# Side-chain swaps in a minibinder against a Burkholderia response regulator

Target, an ANTAR domain-containing response regulator (possibly one domain of it): MILAVRPDLLHLSIPWLEDDARPPLIAVTTYESPTILELMLRIDAQSAVTTPVRSFGLLSAMALACHQSRRHDEYRRRIAQLEQRVMSARTLQEAKTLLMQHNAISEEEAYQQIRSQAMERRISINQLAEQIMHAHALLKR

Starting 66-residue binder: SRTYEFRDDDGRLLATVEVRELAPGVYAFRIRLVSGGRIRVLAEDVTPELFDLIMEKQRRVAHLLN

Folding the sequences together gives this model.
Amino acid sequence: MILAVRPDLLHLSIPWLEDDARPPLIAVTTYESPTILELMLRIDAQSAVTTPVRSFGLLSAMALACHQSRRHDEYRRRIAQLEQRVMSARTLQEAKTLLMQHNAISEEEAYQQIRSQAMERRISINQLAEQIMHAHALLKR
Amino acid sequence: SRTYEFRDDDGRLLATVEVRELAPGVYAFRIRLVSGGRIRVLAEDVTPELFDLIMEKQRRVAHLLN
Repeated sequence: MILAVRPDLLHLSIPWLEDDARPPLIAVTTYESPTILELMLRIDAQSAVTTPVRSFGLLSAMALACHQSRRHDEYRRRIAQLEQRVMSARTLQEAKTLLMQHNAISEEEAYQQIRSQAMERRISINQLAEQIMHAHALLKR
Repeated sequence: SRTYEFRDDDGRLLATVEVRELAPGVYAFRIRLVSGGRIRVLAEDVTPELFDLIMEKQRRVAHLLN
């Protein structure tokens, strides 16, 4: 029973309830109590339905939860893509600066060298920049 | 735990449902739609009627979103 949840939930430990941080949770319970409400807030439950369950109420809760879960996953992926673009731009700038310093060349020349090497290896400019900075970190203590 | 597959009349997968009994009469349902949505249901005092209701509504949700 979820109400015995404070000690029993911790003891029973259900990894996919904890590890699946994204999906909405619907609790179906016989009683409304302060303990259940506190638990729902801790586990980020999206809603609760008391028994006896009405068919439309459950259908509505599940449909909304599914819709919101899909939107949330889409936003997470878009945020990760944007963060990757920012990190890639920083890494490329660092790689250019490194080449400018070690080879005594302009920023444009450093960029063209990176672009040329990326084409030869059939990888993106950003991937090569990452390889340059990774190799530099390994050579540095 | 048990995994159930829900398919339409053409045999296309609509959803998967993983069911685990946490304690006598306490069930956790992890519902994944092929379209990408995910739902968890944690229910206590699960009668055969409540179990059937949850499983039926999962099919309806998958149909509405596909």

The target site comprised a strand (Leu25 to Thr29), loops including Trp16, Arg22 to Pro24 and Val53 to Phe56, and helical residues including Ile36, Leu59, Met62 and Arg70. All structures and binding outcomes here were computed, not measured.

Each design was compared with the parent sequence, the best one so far. The starting binder had no reliably modelled placement.

## Design 1

Arg20Glu/Lys57Gln was predicted to be strongly beneficial and became the parent sequence. The binder acquired a defined position, with its helical Gln57 against target Ser55, Leu58 and Leu59, while its strand residue Glu20 made no lasting contact. Losing a charge beside the leucines may have helped, though neither swap was isolated.

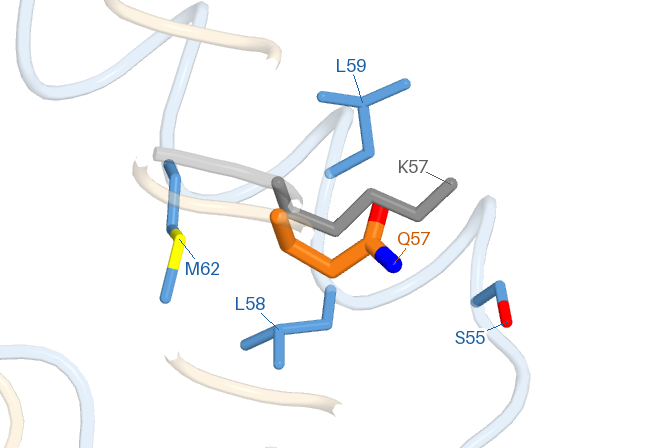
Lys57Gln near target Ser55, Leu58 and Leu59, with the old side chain gray, the new one orange and target residues blue. In every panel, a dashed line is a polar contact in that particular model; the text follows the consensus of the predictions, so the two can differ.

## Design 2

Arg40Tyr/Asp45Ser, predicted to be beneficial, was carried forward. On the binder's fourth strand, Tyr40 kept the backbone pairing with target Pro24 and Ile26 and added contact with target Trp16 and Arg22, plausibly a good setting for an aromatic ring. In the following loop, Ser45 gave up aspartate's hydrogen bond to target Thr30.

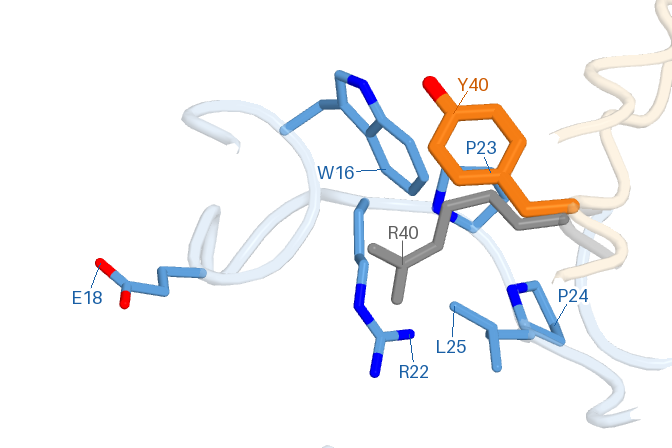
Arg40Tyr beside target Trp16, Arg22, Pro23 and Leu25.

## Design 3

Arg30Ile/Arg38His/Leu65Arg was predicted to be strongly deleterious and was dropped. The binder could no longer be placed reliably. Its Arg30 had rested against target Trp16, Arg38 against target Pro23, and Leu65 against target Ala63 and Cys66; any of these could have mattered.

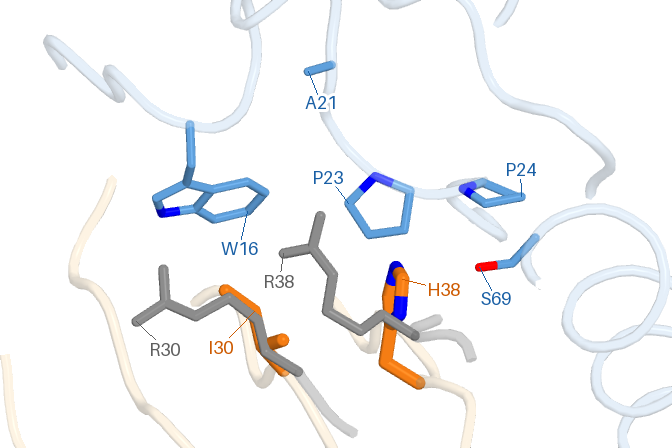
Arg38His and Arg30Ile laid onto the earlier pose, near target Trp16 and Pro23.

## Design 4

Leu33Phe/Gly37Glu/Glu44Ile gave a beneficial prediction and became the parent sequence. On the binder's fourth strand, Glu37 formed a salt bridge with target Arg70, and Ile44 traded hydrogen bonds to target Thr29 and Thr30 for nonpolar contact with target Ile36. Either could explain the gain. Binder Phe33 met target Cys66, as leucine had.

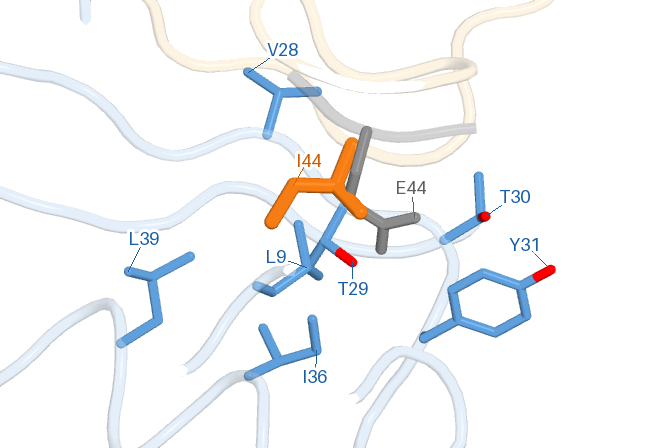
Glu44Ile among target Val28, Thr29 and Ile36.

## Design 5

The prediction for Ser45Asp/Leu50Asp/Val61Asn was neutral, so the parent sequence stayed. In a shifted pose, binder Asp45 formed a salt bridge with target Arg6 and hydrogen-bonded to target Tyr31. Binder Asn61 left target Met62 to bond with the backbone of target Ser55. On the same helix, Asp50 lost leucine's contacts with target Val28 and Val53, perhaps cancelling those gains.

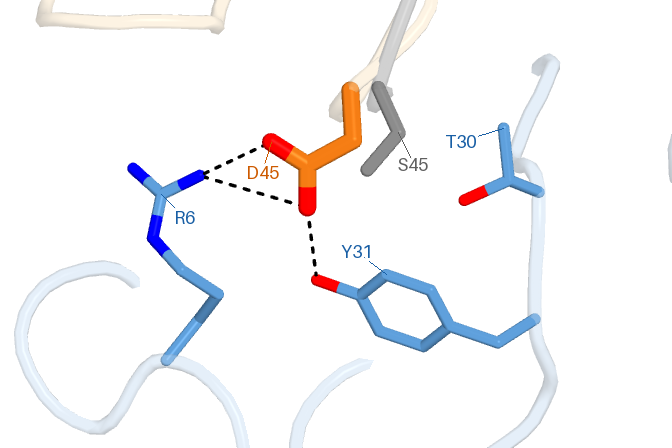
Ser45Asp near target Arg6, Thr30 and Tyr31.

## Design 6

Arg30Lys/Ser45Asp/Val61Asn was predicted to be beneficial and was adopted. The pose shifted, and binder Asp45 and Asn61 made the same polar contacts as in design 5, now with Leu50 retained. Binder Lys30 lay against target Trp16, as arginine had. Keeping the leucine may have let the new bonds pay off, though lysine could also have contributed.

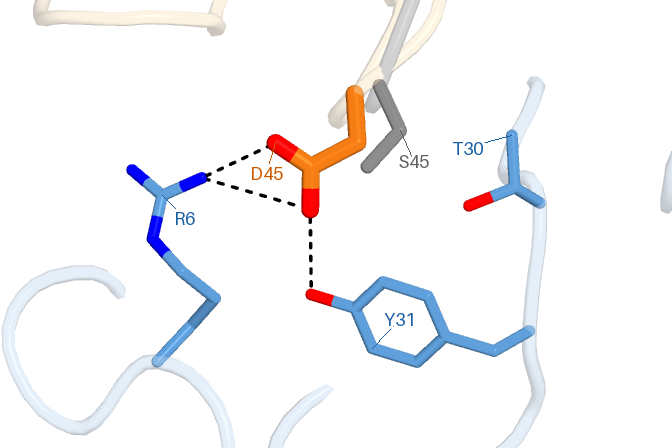
Ser45Asp with target Arg6, Thr30 and Tyr31.

## Design 7

For Val26Gln/Gln57Leu/Asn61Tyr the prediction was strongly deleterious, and the parent sequence stood. The binder moved, its Tyr61 meeting target Met62 and Ala63 in place of the bond to target Ser55. Binder Gln26 only grazed target Leu12, where valine had sat snugly. New contacts from binder Leu57 to target Leu58 and Leu59 evidently did not compensate.

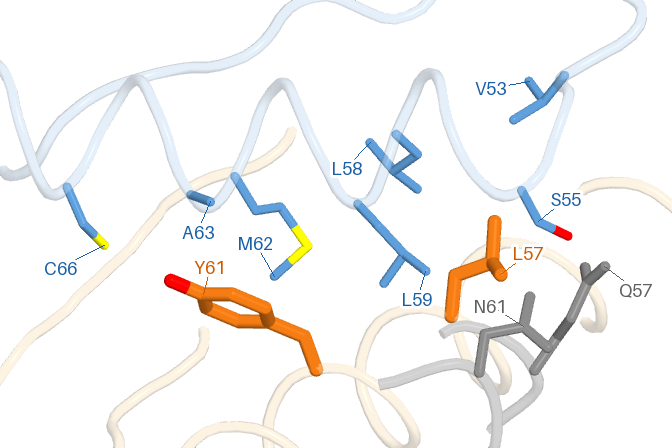
Asn61Tyr and Gln57Leu near target Ser55, Leu59 and Met62, with the old binder laid onto the new pose.

## Design 8

Pro24Val/Ile31Leu/Ala43Met was set aside, with a strongly deleterious prediction. Binder loop residue 24 kept its backbone bond to target Arg6, and residue 31 remained marginal to target Met62. Met43, on the binder's fourth strand, reached target Val28, but binder Val46 lost that contact, which hinted at crowding.

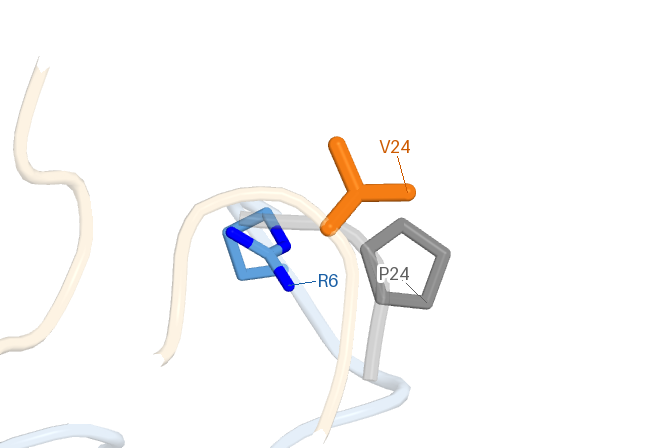
Pro24Val beside target Arg6.

## Design 9

Tyr40Arg/Asn61Leu was predicted to be strongly deleterious and was not kept. Binder Arg40 preserved the strand pairing but brought a positive charge near target Arg22. Binder Leu61 exchanged the bond to target Ser55 for contact with target Leu59, Met62 and Ala63 as the pose shifted. Either change could have been costly.

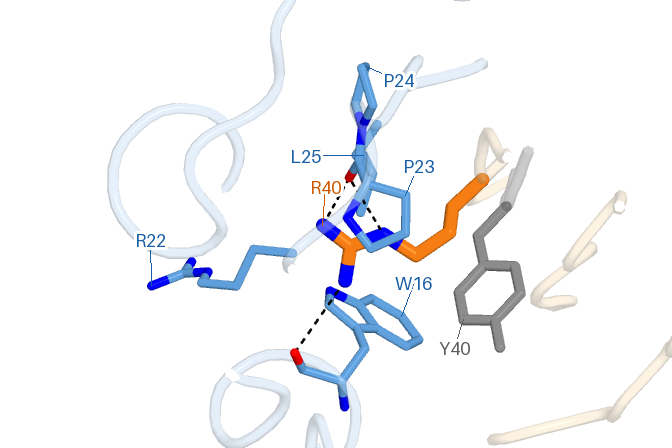
Tyr40Arg near target Trp16, Arg22 and Pro23.

## Design 10

Tyr40Leu/Leu42Lys/Ala62Leu drew a strongly deleterious prediction and was discarded. No dependable placement emerged. Binder residues 40 and 42 had paired with the target backbone at Pro24, Ile26 and Val28, so removing a ring and adding a charge may have unsettled that strand. Binder Ala62 had only brushed target Phe56 and Leu59.

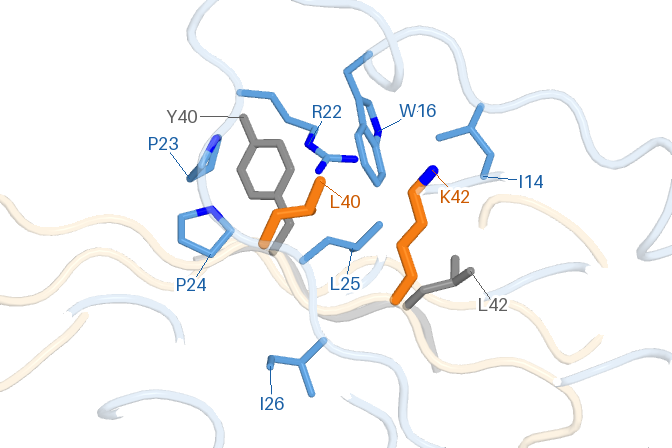
Tyr40Leu and Leu42Lys laid onto the earlier pose, near target Trp16, Leu25 and Ile26.

## Design 11

Glu37Asp/Ala43Met was predicted to be strongly deleterious, leaving the parent sequence unchanged. Binder Asp37 kept the salt bridge with target Arg70. Met43 again reached target Val28, while binder Ile44 lost target Leu9 and binder Gln58 lost its bond to target Ser55. Methionine, shared with design 8, was the likelier cause.

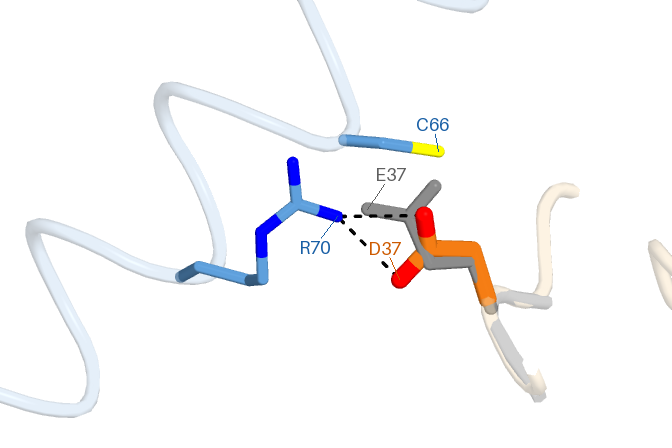
Glu37Asp beside target Cys66 and Arg70.

## Design 12

A strongly deleterious prediction ruled out Glu37Gly/Tyr40Arg/Gln57Lys. Binder Gly37 could not bridge to target Arg70, and binder Arg40 lost tyrosine's contact with target Arg22. Although binder Lys57 hydrogen-bonded to target Ser55, the pose shifted and binder Asp45 parted from target Tyr31.

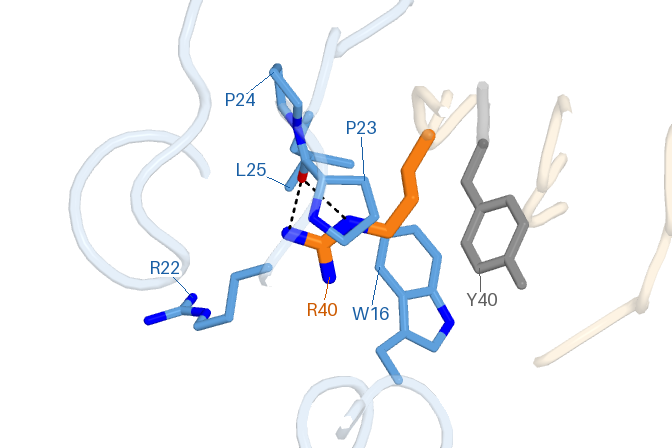
Tyr40Arg with target Trp16, Arg22 and Pro23.

## Design 13

Ala43Ile/Gln58Leu was predicted to be deleterious and was dropped. Gln58, on the binder's helix, had hydrogen-bonded to the target backbone at Ser55 and Gly57 to Leu59. Leucine's side chain could not do so, a plausible cost, and it met target Met62 in a shifted pose. Binder Ile43, like alanine, scarcely reached target Val28.

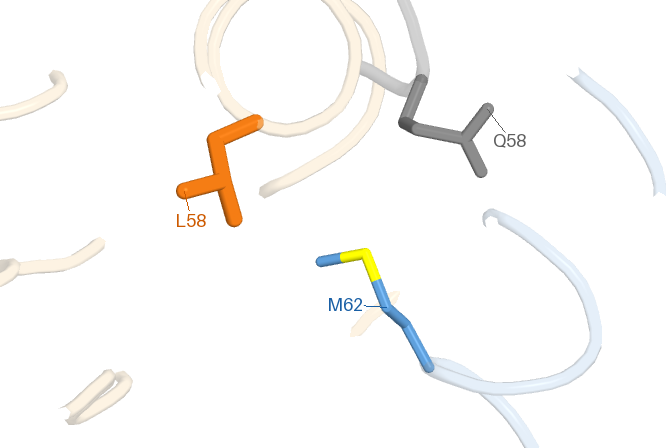
Gln58Leu near target Met62, with the old binder laid onto the new pose.

## Design 14

Tyr40Arg/Gln58Ile, predicted to be strongly deleterious, was also left behind. Binder Ile58 lost glutamine's hydrogen bonds and moved to target Met62, while binder Arg40 again sat close to target Arg22. The larger drop than in design 13 suggested an added cost from replacing tyrosine, though the other swaps differed too.

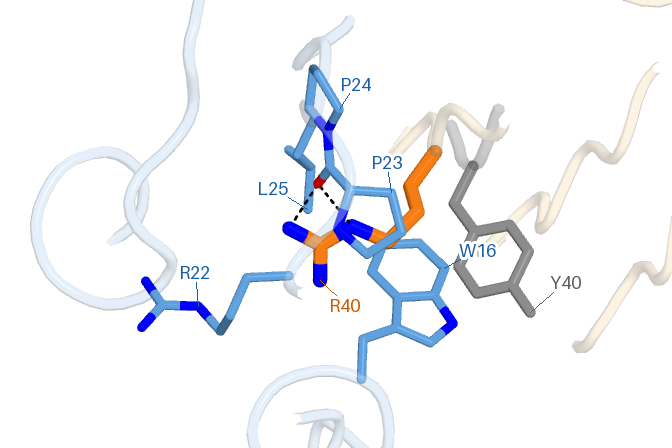
Tyr40Arg alongside target Trp16, Arg22 and Leu25.

## Design 15

The predicted effect of Ala23Val/Ala43Met was strongly deleterious, and the parent sequence was retained. Val23, on the binder's second strand, took over contact with target Leu12 from binder Val26. Met43 again met target Val28. Its recurrence in poorly faring designs suggested that the paired strand tolerated little bulk there.

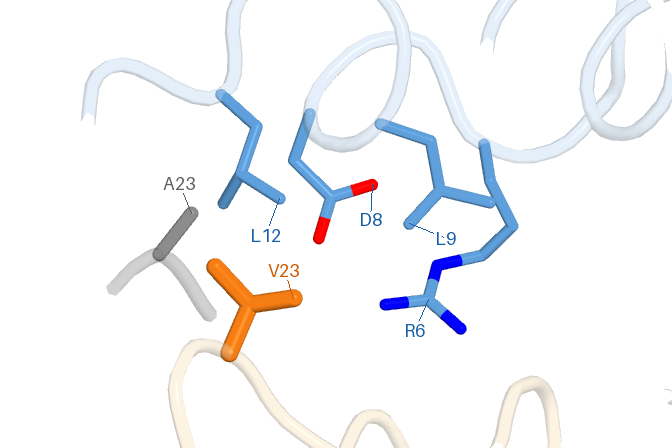
Ala23Val near target Leu9 and Leu12.

## Design 16

Arg38Val/Ile39Tyr was predicted to be strongly deleterious and was discarded. The model found no settled position for the binder. Its Arg38 had hydrogen-bonded to the backbone of target Ala21, which valine's side chain could not do. Its Ile39 had nestled among target Pro24, Ile26 and Met62, where tyrosine may have been too large.

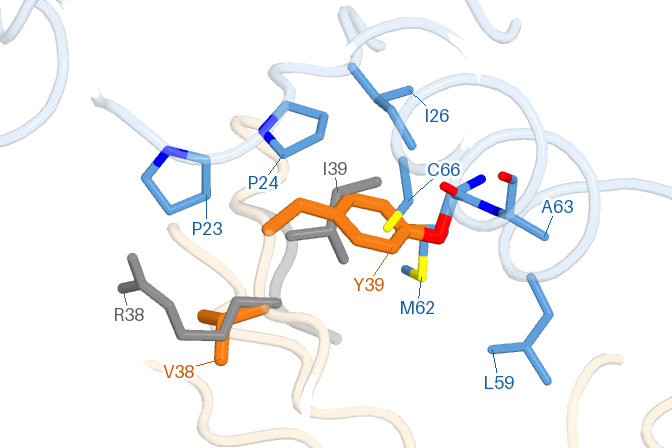
Ile39Tyr and Arg38Val near target Pro23, Pro24, Ile26 and Met62.

## Design 17

Lys30Arg/Phe51Tyr/Gln57Thr returned a strongly deleterious prediction and was not adopted. Binder Arg30 stayed against target Trp16, helical Tyr51 lost phenylalanine's faint contact with target Leu58, and Thr57 met target Leu58 and Leu59. The pose shifted, but these modest contact changes did not explain so large a drop.

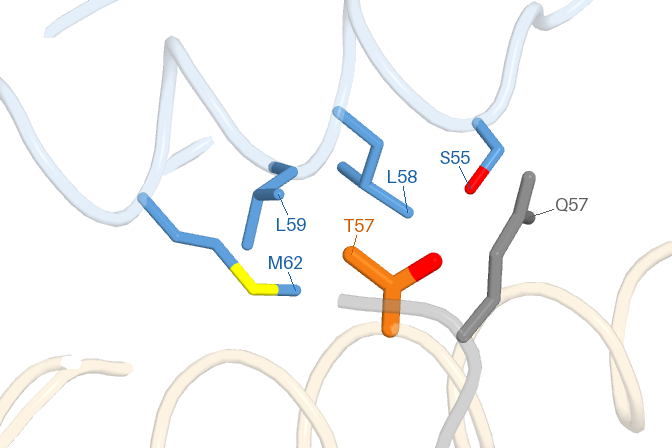
Gln57Thr near target Leu58 and Leu59, with the old binder laid onto the new pose.

## Design 18

Ala28Gly/Arg38Ile/Val41Ala was predicted to be strongly deleterious and was dropped. The swaps trimmed binder side chains that had touched target Trp16 (Ala28) and Val28 (Val41), and removed the group bonding to target Ala21 (Arg38). As with every replacement of Arg38, the binder's placement became uncertain.

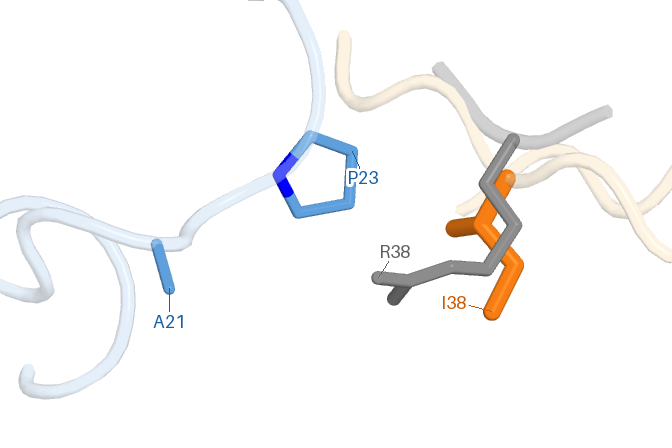
Arg38Ile beside target Ala21 and Pro23.

## What the predictions favored

Design 6 was the best overall, with a confidently modelled interface and far better predicted binding than the start.

Final sequence: SRTYEFRDDDGRLLATVEVEELAPGVYAFKIRFVSGERIYVLAIDVTPELFDLIMEQQRRNAHLLN

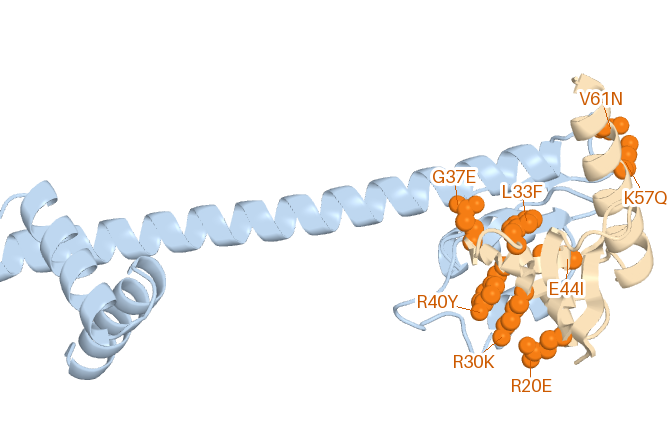
The final complex, with the target pale blue, the binder pale orange and side chains differing from the start as orange spheres.

Since swaps always came in groups, individual preferences remained inferences. The predictions favored a binder strand paired with the target backbone from Pro24 to Val28, carrying aliphatic residues at 39, 41, 42 and 44, a small one at 43, and tyrosine at 40 against target Trp16 and Arg22. Charged binder residues flanked this core: Arg38 toward the backbone of target Ala21, and acids at 37 and 45 facing target Arg70 and Arg6. On the binder's helix, the amides Gln58 and Asn61 suited the target backbone around Ser55.

The predictions argued against replacing binder Arg38, enlarging Ala43, putting arginine at 40, or trading those helix amides for hydrophobic side chains.